Biochemist: Which surface of this bacterial cupin domain-containing protein does the nanobody cover? Here are the sequences, each numbered sequentially along its chain.

Target: MSTMTAKIEEIRRRWAAQGFSCELWVDPPGARWENFVHATDELVHVLEGEMEFEVEGVCHRLGPGDEILIPAGAVHSARNVGPTTARWLYGYKRS

Starting nanobody: QVQLQESGGGLVQAGGSLRLSCAASGSTSGIVVMGWYRQAPGKQRELVAHSASNGRTHYADSVKGRFTISRDNAKNTVYLQMNSLKPEDTAVYYCNALLDSYYYTAEQYWGQGTQVTVSS

Backbone model:
């Protein structure tokens, strides 16, 4: 089991304990996901690269190990702002 | 699949008030956020306010304290109460609806706009 795989599984277990799903997403440089919204809370954890998450007009620059919660109903955007591929986890609160 | 119908625009003197309404119809069950944007001639469209179905709200700094967004989820209708209006608030106001963005599909709908004109 790779170090990255072990890290993902630790985060998945921690998020599951809080009632969140956990999925991996991979963005090439320049990828942008604008004006998203979810009916549930969302957790985000950056594993590799540099991401910008704009939440209700406030920009959060996240690097490896950084984590934020995006509240249900908050309009947000996600952007790979680094020169390399970004890998990050997202999870939604299970009802 | 969602239609948005705005109403309530018009001409008002500076310091006055207007109340905008926007009713959503069609396939509305996926709407999470309804809100208002505005565009003055020669300017980019800008956010005014958002209202989420769970009660969360967000306002642009330029309107905080003067504008209030509210929502009637049963009617799929959002309202914008605009108080202490200034000539700088003159714009076409557009209703917007954002659907739940699961699976990386950002789906949104726009109204046709309603003119608000604030005279000095």
């Amino acid at each position: 089991m790779s170090t990255m795989t072990a890290k993902i599984e630790e985060i998945r277990r921690r998020w599951a304990a809080q009632g969140f799903s956990c999925e991996l997403w991979v963005d090439p440089p320049g990828a942008r996901w604008e004006n998203f919204v979810h009916a549930t809370d969302e957790l985000v954890h950056v594993l590799e690269g540099e991401m910008e998450f704009e939440v209700e007009g406030v920009c959060h620059r996240l690097g490896p190990g950084d984590e934020i919660l995006i509240p249900a109903g908050a309009v947000h955007s996600a952007r790979n702002v680094g020169p390399t591929t970004a890998r990050w986890l997202y999870g939604y609160k299970r009802s | 699949q969602v239609q948005l119908q705005e109403s309530g625009g018009g001409l008002v003197q500076a310091g006055g008030s207007l109340r905008l309404s926007c009713a959503a119809s069609g396939s509305t069950s996926g709407i999470v956020v309804m809100g208002w944007y505005r565009q003055a001639p020669g300017k980019q469209r800008e956010l005014v306010a958002h209202s989420a179905s769970n009660g969360r709200t967000h306002y642009a700094d330029s309107v905080k304290g003067r504008f209030t967004i509210s929502r009637d989820n049963a009617k799929n209708t959002v309202y914008l109460q605009m108080n202490s209006l200034k000539p700088e608030d003159t714009a076409v106001y557009y209703c917007n609806a954002l659907l739940d963005s699961y699976y990386y599909t950002a789906e949104q709908y726009w109204g046709q706009g309603t003119q608000v004109t604030v005279s000095s």

Structural biologist: It covers aromatic residues on the target's strands, including Trp25, Phe36 and Tyr90, and loops bearing Val37 to Ala39, Glu56, and Pro71 to Val75. All structures and binding outcomes here are computed, with nothing measured experimentally.

Biochemist: What happens if the binder's Arg56, in CDR2, becomes Tyr?

Structural biologist: Predicted affinity is much lower. Arg56 forms a salt bridge with the target's Glu56 and lies against its Pro71 and Ala74. Tyrosine cannot supply that charge, which may be why the variant has no reliable placement.

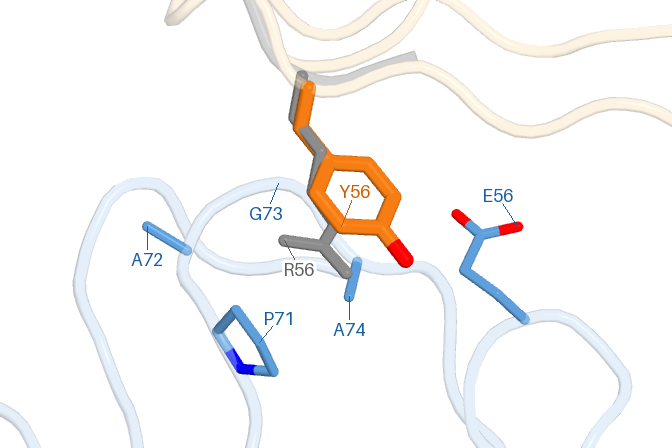
Arg56 to Tyr near the target's Glu56, Pro71 and Ala74, with the old side chain gray, the new one orange and target residues blue. These views use one predicted model apiece and draw its polar contacts as dashes; the discussion ignores those that don't recur across predictions.

Biochemist: And Arg56 to Glu, with Ser101 to Ala in CDR3?

Structural biologist: That comes out far behind in the prediction, with its position uncertain. Glutamate would face the target's like-charged Glu56. Ser101 touches the target's Phe36 and hydrogen-bonds to its Val37 backbone, partly through a hydroxyl that alanine lacks. Either mutation could be responsible.

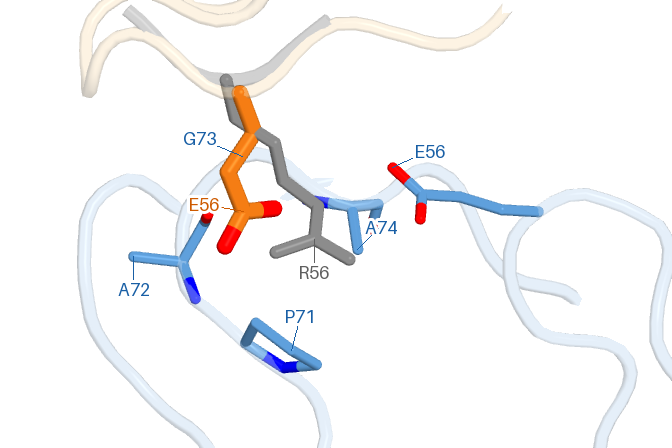
Arg56 to Glu, overlaid on the baseline pose, near the target's Glu56 and Pro71.

Biochemist: How about Leu98 to Gln, in CDR3?

Structural biologist: Its predicted affinity is lower. Both leucine and glutamine touch the target's Val75, so the contacts don't explain the drop.

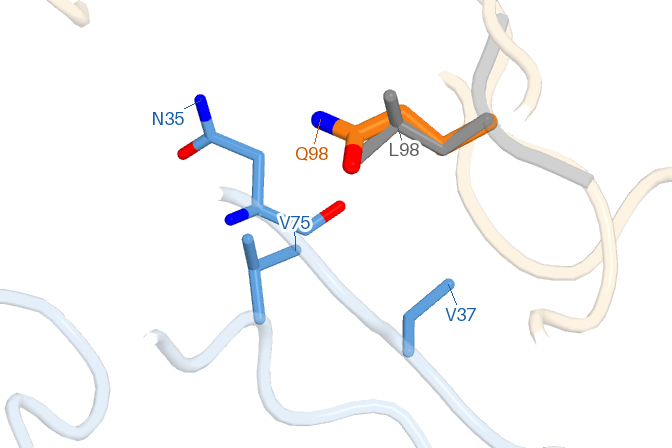
Leu98 to Gln beside the target's Val37 and Val75.

Biochemist: Suppose Val33 in CDR1 becomes Pro, and Arg56 becomes Lys.

Structural biologist: The pair falls far behind in the prediction, and no dependable complex emerges. The binder's Val33 rests against the target's Val75, and proline could distort the backbone there. Lysine keeps the charge but lacks arginine's broad, flat tip. The effects can't be separated.

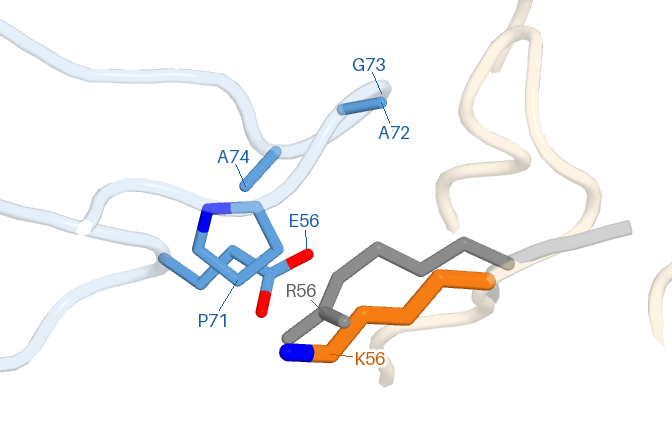
Arg56 to Lys, overlaid on the baseline pose, near the target's Glu56 and Pro71.

Biochemist: What does Tyr103 to Pro do in CDR3?

Structural biologist: Predicted affinity is about unchanged. The tyrosine has no lasting contact with the target, whereas proline meets its Tyr90, and the binder's Arg56 also reaches the target's Gly73. These additions bring no clear gain, so the starting design remains the baseline.

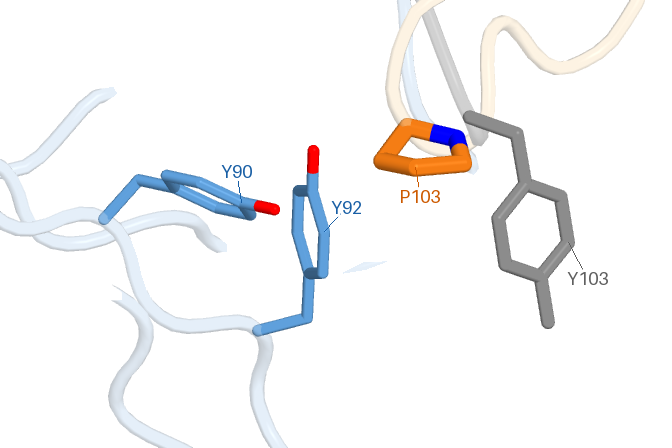
Tyr103 to Pro near the target's Tyr90 and Tyr92.

Biochemist: And Val33 to Ala alone?

Structural biologist: The predicted affinity is far lower. The contact with the target's Val75 gives way to an uncertain pose. Valine's branched side chain probably fills a nonpolar space that alanine is too small for.

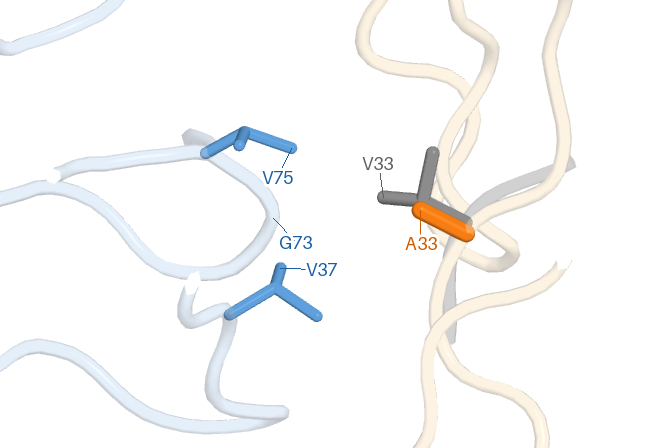
Val33 to Ala beside the target's Val37, Gly73 and Val75.

Biochemist: What about His50 to Tyr in CDR2, together with Tyr103 to Pro?

Structural biologist: This comes out ahead in the prediction, and both mutations enter the baseline. His50 only touches the target's Val75. Tyr50 keeps that contact, lies against the target's Glu56, and hydrogen-bonds to Glu56 and the Val75 backbone. Elsewhere, the binder's Arg56 gains the target's Gly73 and Leu98 gains its Val37, while His58 loses a hydrogen bond to the target's Glu56 backbone. Pro103 makes no persistent contact here and was neutral alone, so Tyr50 is the likelier cause.

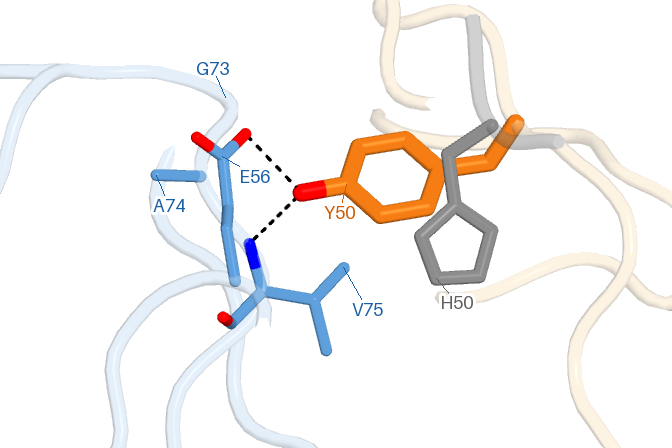
His50 to Tyr beside the target's Glu56 and Val75.

Biochemist: From there, Tyr50 to Ser with Asn54 to Arg, both in CDR2?

Structural biologist: Predicted affinity is much lower, without a trustworthy pose. Serine has a hydroxyl but probably cannot span the target's Glu56 and Val75. Asn54 hydrogen-bonds to the target's Ala72 backbone, where arginine may be too long. Either could account for it.

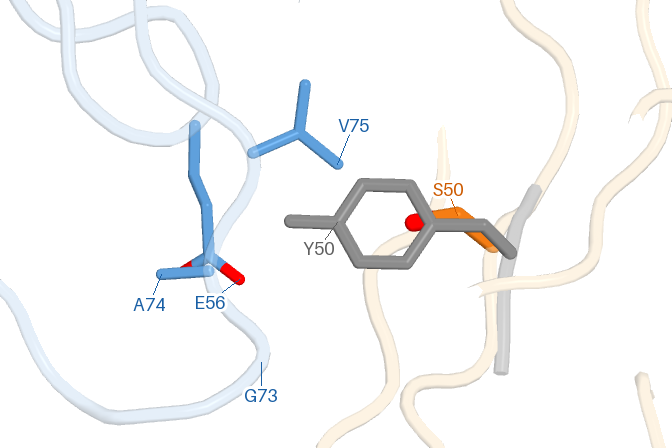
Tyr50 to Ser, overlaid on the baseline pose, near the target's Glu56 and Val75.

Biochemist: How do Leu98 to Met and Asp100 to Leu fare in CDR3?

Structural biologist: They come out far behind in the prediction, with the binder's placement unresolved. Leu98 touches the target's Val37 and Val75, as methionine plausibly could. Asp100 touches its His38 and hydrogen-bonds to its Ala39 backbone, which a leucine side chain cannot do. I suspect that loss, though it isn't isolated.

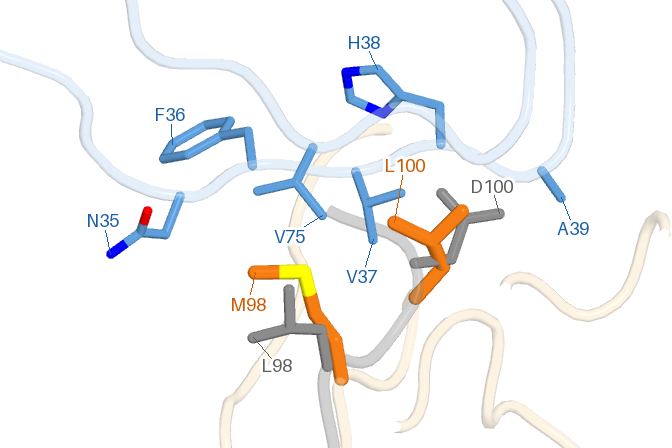
Leu98 to Met and Asp100 to Leu, overlaid on the baseline pose, near the target's Val37, His38, Ala39 and Val75.

Biochemist: And Tyr50 to Lys with His58 to Asn, in CDR2?

Structural biologist: Again, predicted affinity is far lower and the pose unreliable. Both original rings lie against the target's Glu56. Lysine could in principle pair with that acid, but losing either ring may cost more than the charge offers.

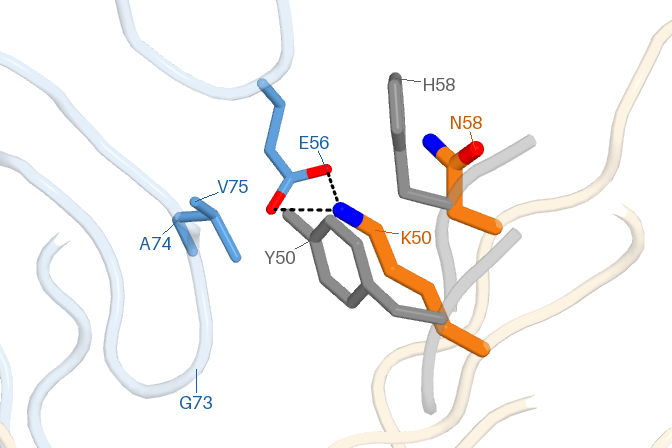
Tyr50 to Lys and His58 to Asn near the target's Glu56 and Val75.

Biochemist: What comes of Tyr104 to Ala, in CDR3?

Structural biologist: Predicted affinity is higher, making this the baseline. In the starting design Tyr104 touches the target's Trp25, Phe36 and Tyr90, but by now it only grazes Phe36. Alanine sits against Trp25. Removing an underused ring may let the loop settle closer to this aromatic patch.

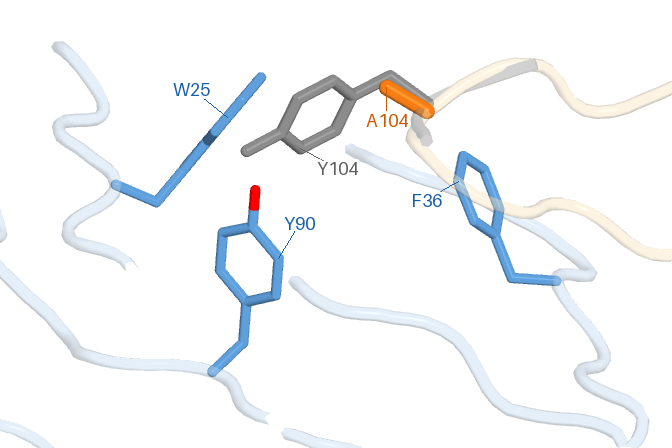
Tyr104 to Ala near the target's Trp25, Phe36 and Tyr90.

Biochemist: What about Arg56 to Ala with Asp100 to Pro?

Structural biologist: That variant lands far behind in the prediction, with no convincing arrangement. Alanine gives up the salt bridge and the reach along the target's Pro71, Gly73 and Ala74. Proline constrains the loop where Asp100 meets the target's His38. Both could contribute.

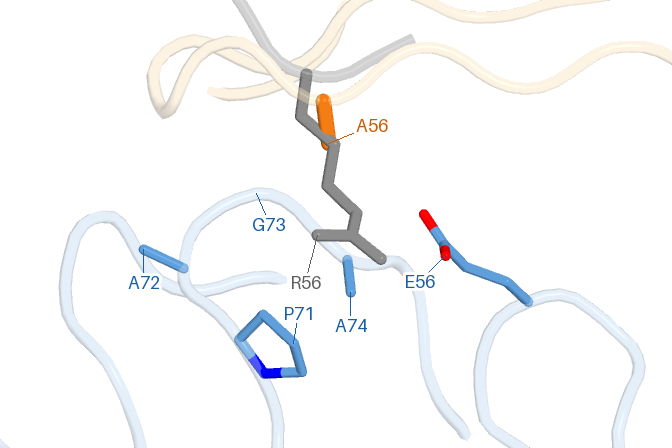
Arg56 to Ala, overlaid on the baseline pose, near the target's Glu56, Pro71 and Ala74.

Biochemist: And Leu98 to Lys with Tyr102 to Gly, in CDR3?

Structural biologist: The pair comes out ahead in the prediction and is carried forward. Lys98 keeps leucine's contacts with the target's Val37 and Val75, presumably through its long hydrocarbon stem. Tyr102 lies against the target's Tyr92, whereas glycine just brushes its Phe36 and His38. Glycine might let the loop bend more comfortably, but the contacts offer no clear explanation, and neither mutation can be credited alone.

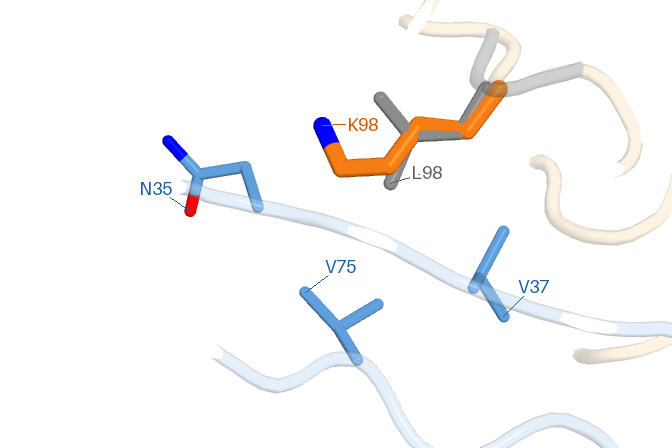
Leu98 to Lys beside the target's Val37 and Val75.

Biochemist: Suppose Asp100 becomes Tyr and Pro103 becomes Ile.

Structural biologist: Predicted affinity is much lower, and the pose is in doubt. In this baseline Asp100 touches the target's His38 and Ala39, hydrogen-bonding to the Ala39 backbone, while Pro103 rests against its Trp25 and Tyr90. Tyrosine may be too bulky, or isoleucine may lose a bend that proline holds.

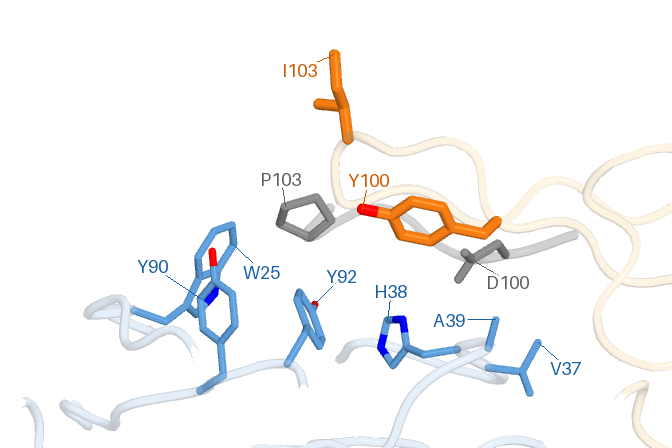
Asp100 to Tyr and Pro103 to Ile, overlaid on the baseline pose, near the target's Trp25, His38, Ala39 and Tyr90.

Biochemist: What if Asp100 and Ser101 both become Gly?

Structural biologist: They finish far behind in the prediction. Gly100 loses the target's His38 and Ala39 and only skims its Val37. Gly101 keeps a backbone hydrogen bond to His38 but loses serine's Phe36 contact and its bonds to the Val37 backbone. With Gly102 alongside, the loop may also be too flexible.

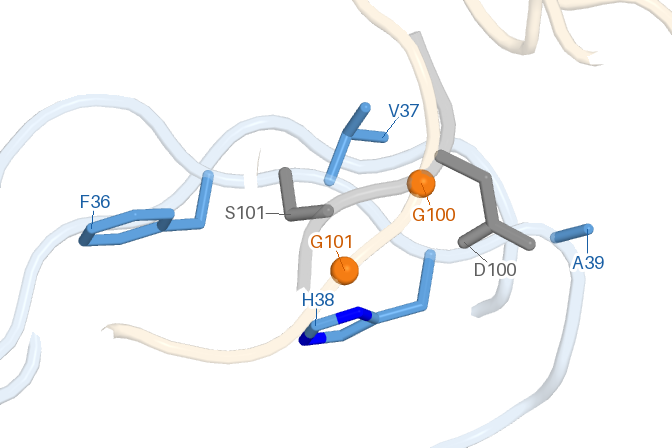
Asp100 to Gly and Ser101 to Gly along the target's Phe36 to Ala39.

Biochemist: And Tyr50 to Leu?

Structural biologist: Its predicted affinity is far lower, with no well-defined pose. Leucine could suit the target's Val75, but its side chain cannot hydrogen-bond to that backbone or to the target's Glu56. Since histidine is tolerated and tyrosine favored, the site seems to prefer a ring with a polar group.

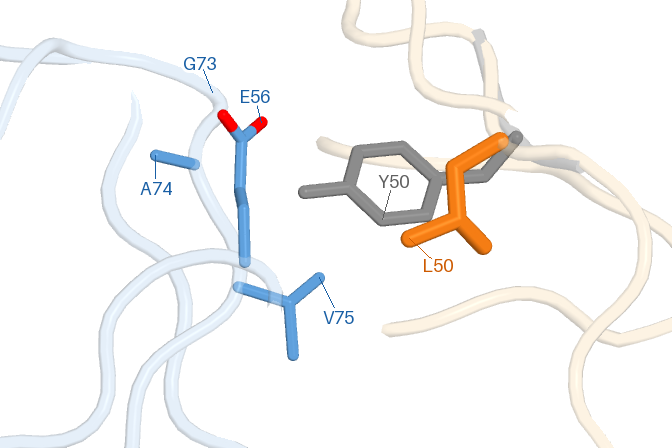
Tyr50 to Leu, overlaid on the baseline pose, near the target's Glu56 and Val75.

Biochemist: How does Arg56 to Met fare?

Structural biologist: It comes out far behind in the prediction. The binder adopts a different pose, with Met56 against the target's Ala31 and Trp33, away from arginine's partners. Methionine is long but uncharged, so, as with tyrosine, the missing salt bridge is a plausible cause.

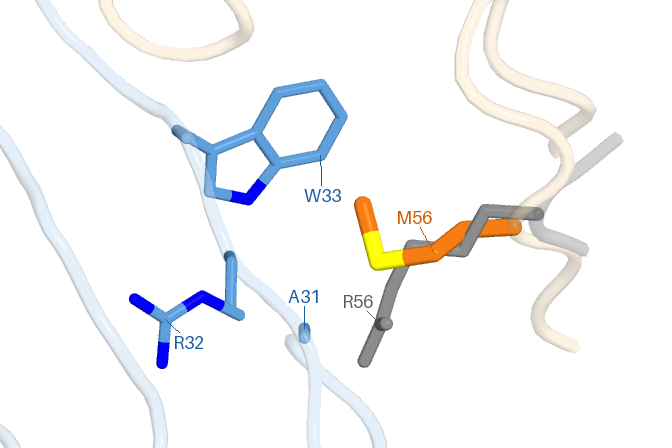
Arg56 to Met, with the old binder overlaid on the new pose, near the target's Ala31, Arg32 and Trp33.

Biochemist: Which design is best overall?

Structural biologist: The one carrying His50 to Tyr, Leu98 to Lys, Tyr102 to Gly, Tyr103 to Pro and Tyr104 to Ala. Its predicted affinity is much higher than the starting design's, and its interface is modelled with confidence.

Final nanobody: QVQLQESGGGLVQAGGSLRLSCAASGSTSGIVVMGWYRQAPGKQRELVAYSASNGRTHYADSVKGRFTISRDNAKNTVYLQMNSLKPEDTAVYYCNAKLDSGPATAEQYWGQGTQVTVSS

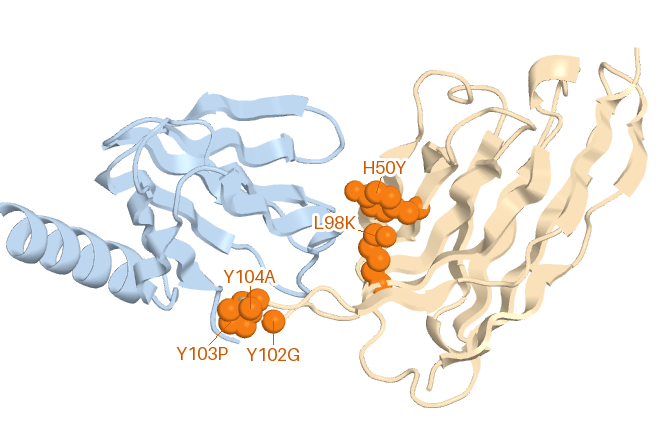
The whole final complex, with the target pale blue, the binder pale orange and side chains that differ from the start as orange spheres.

Biochemist: So what does this target want from a binder?

Structural biologist: The predictions favor Arg56 and Tyr50 on the binder, both engaging the target's Glu56, with the tyrosine also bonding to its Val75 backbone. The binder's Val33 supplies nonpolar bulk against the target's Val37 and Val75, which leucine or lysine at binder position 98 can also cover. Small polar residues, Asp100 and Ser101, hydrogen-bond to the target's backbone from Val37 to Ala39, though both change only in paired mutations. Beyond them, compact Gly102, Pro103 and Ala104 are favored over the starting tyrosines beside the target's aromatic patch, with only alanine showing a gain alone.

The predictions argue against replacing the binder's Arg56, shrinking Val33, trading Tyr50 for leucine, putting glutamine at position 98, or stripping the polar side chains from Asp100 and Ser101.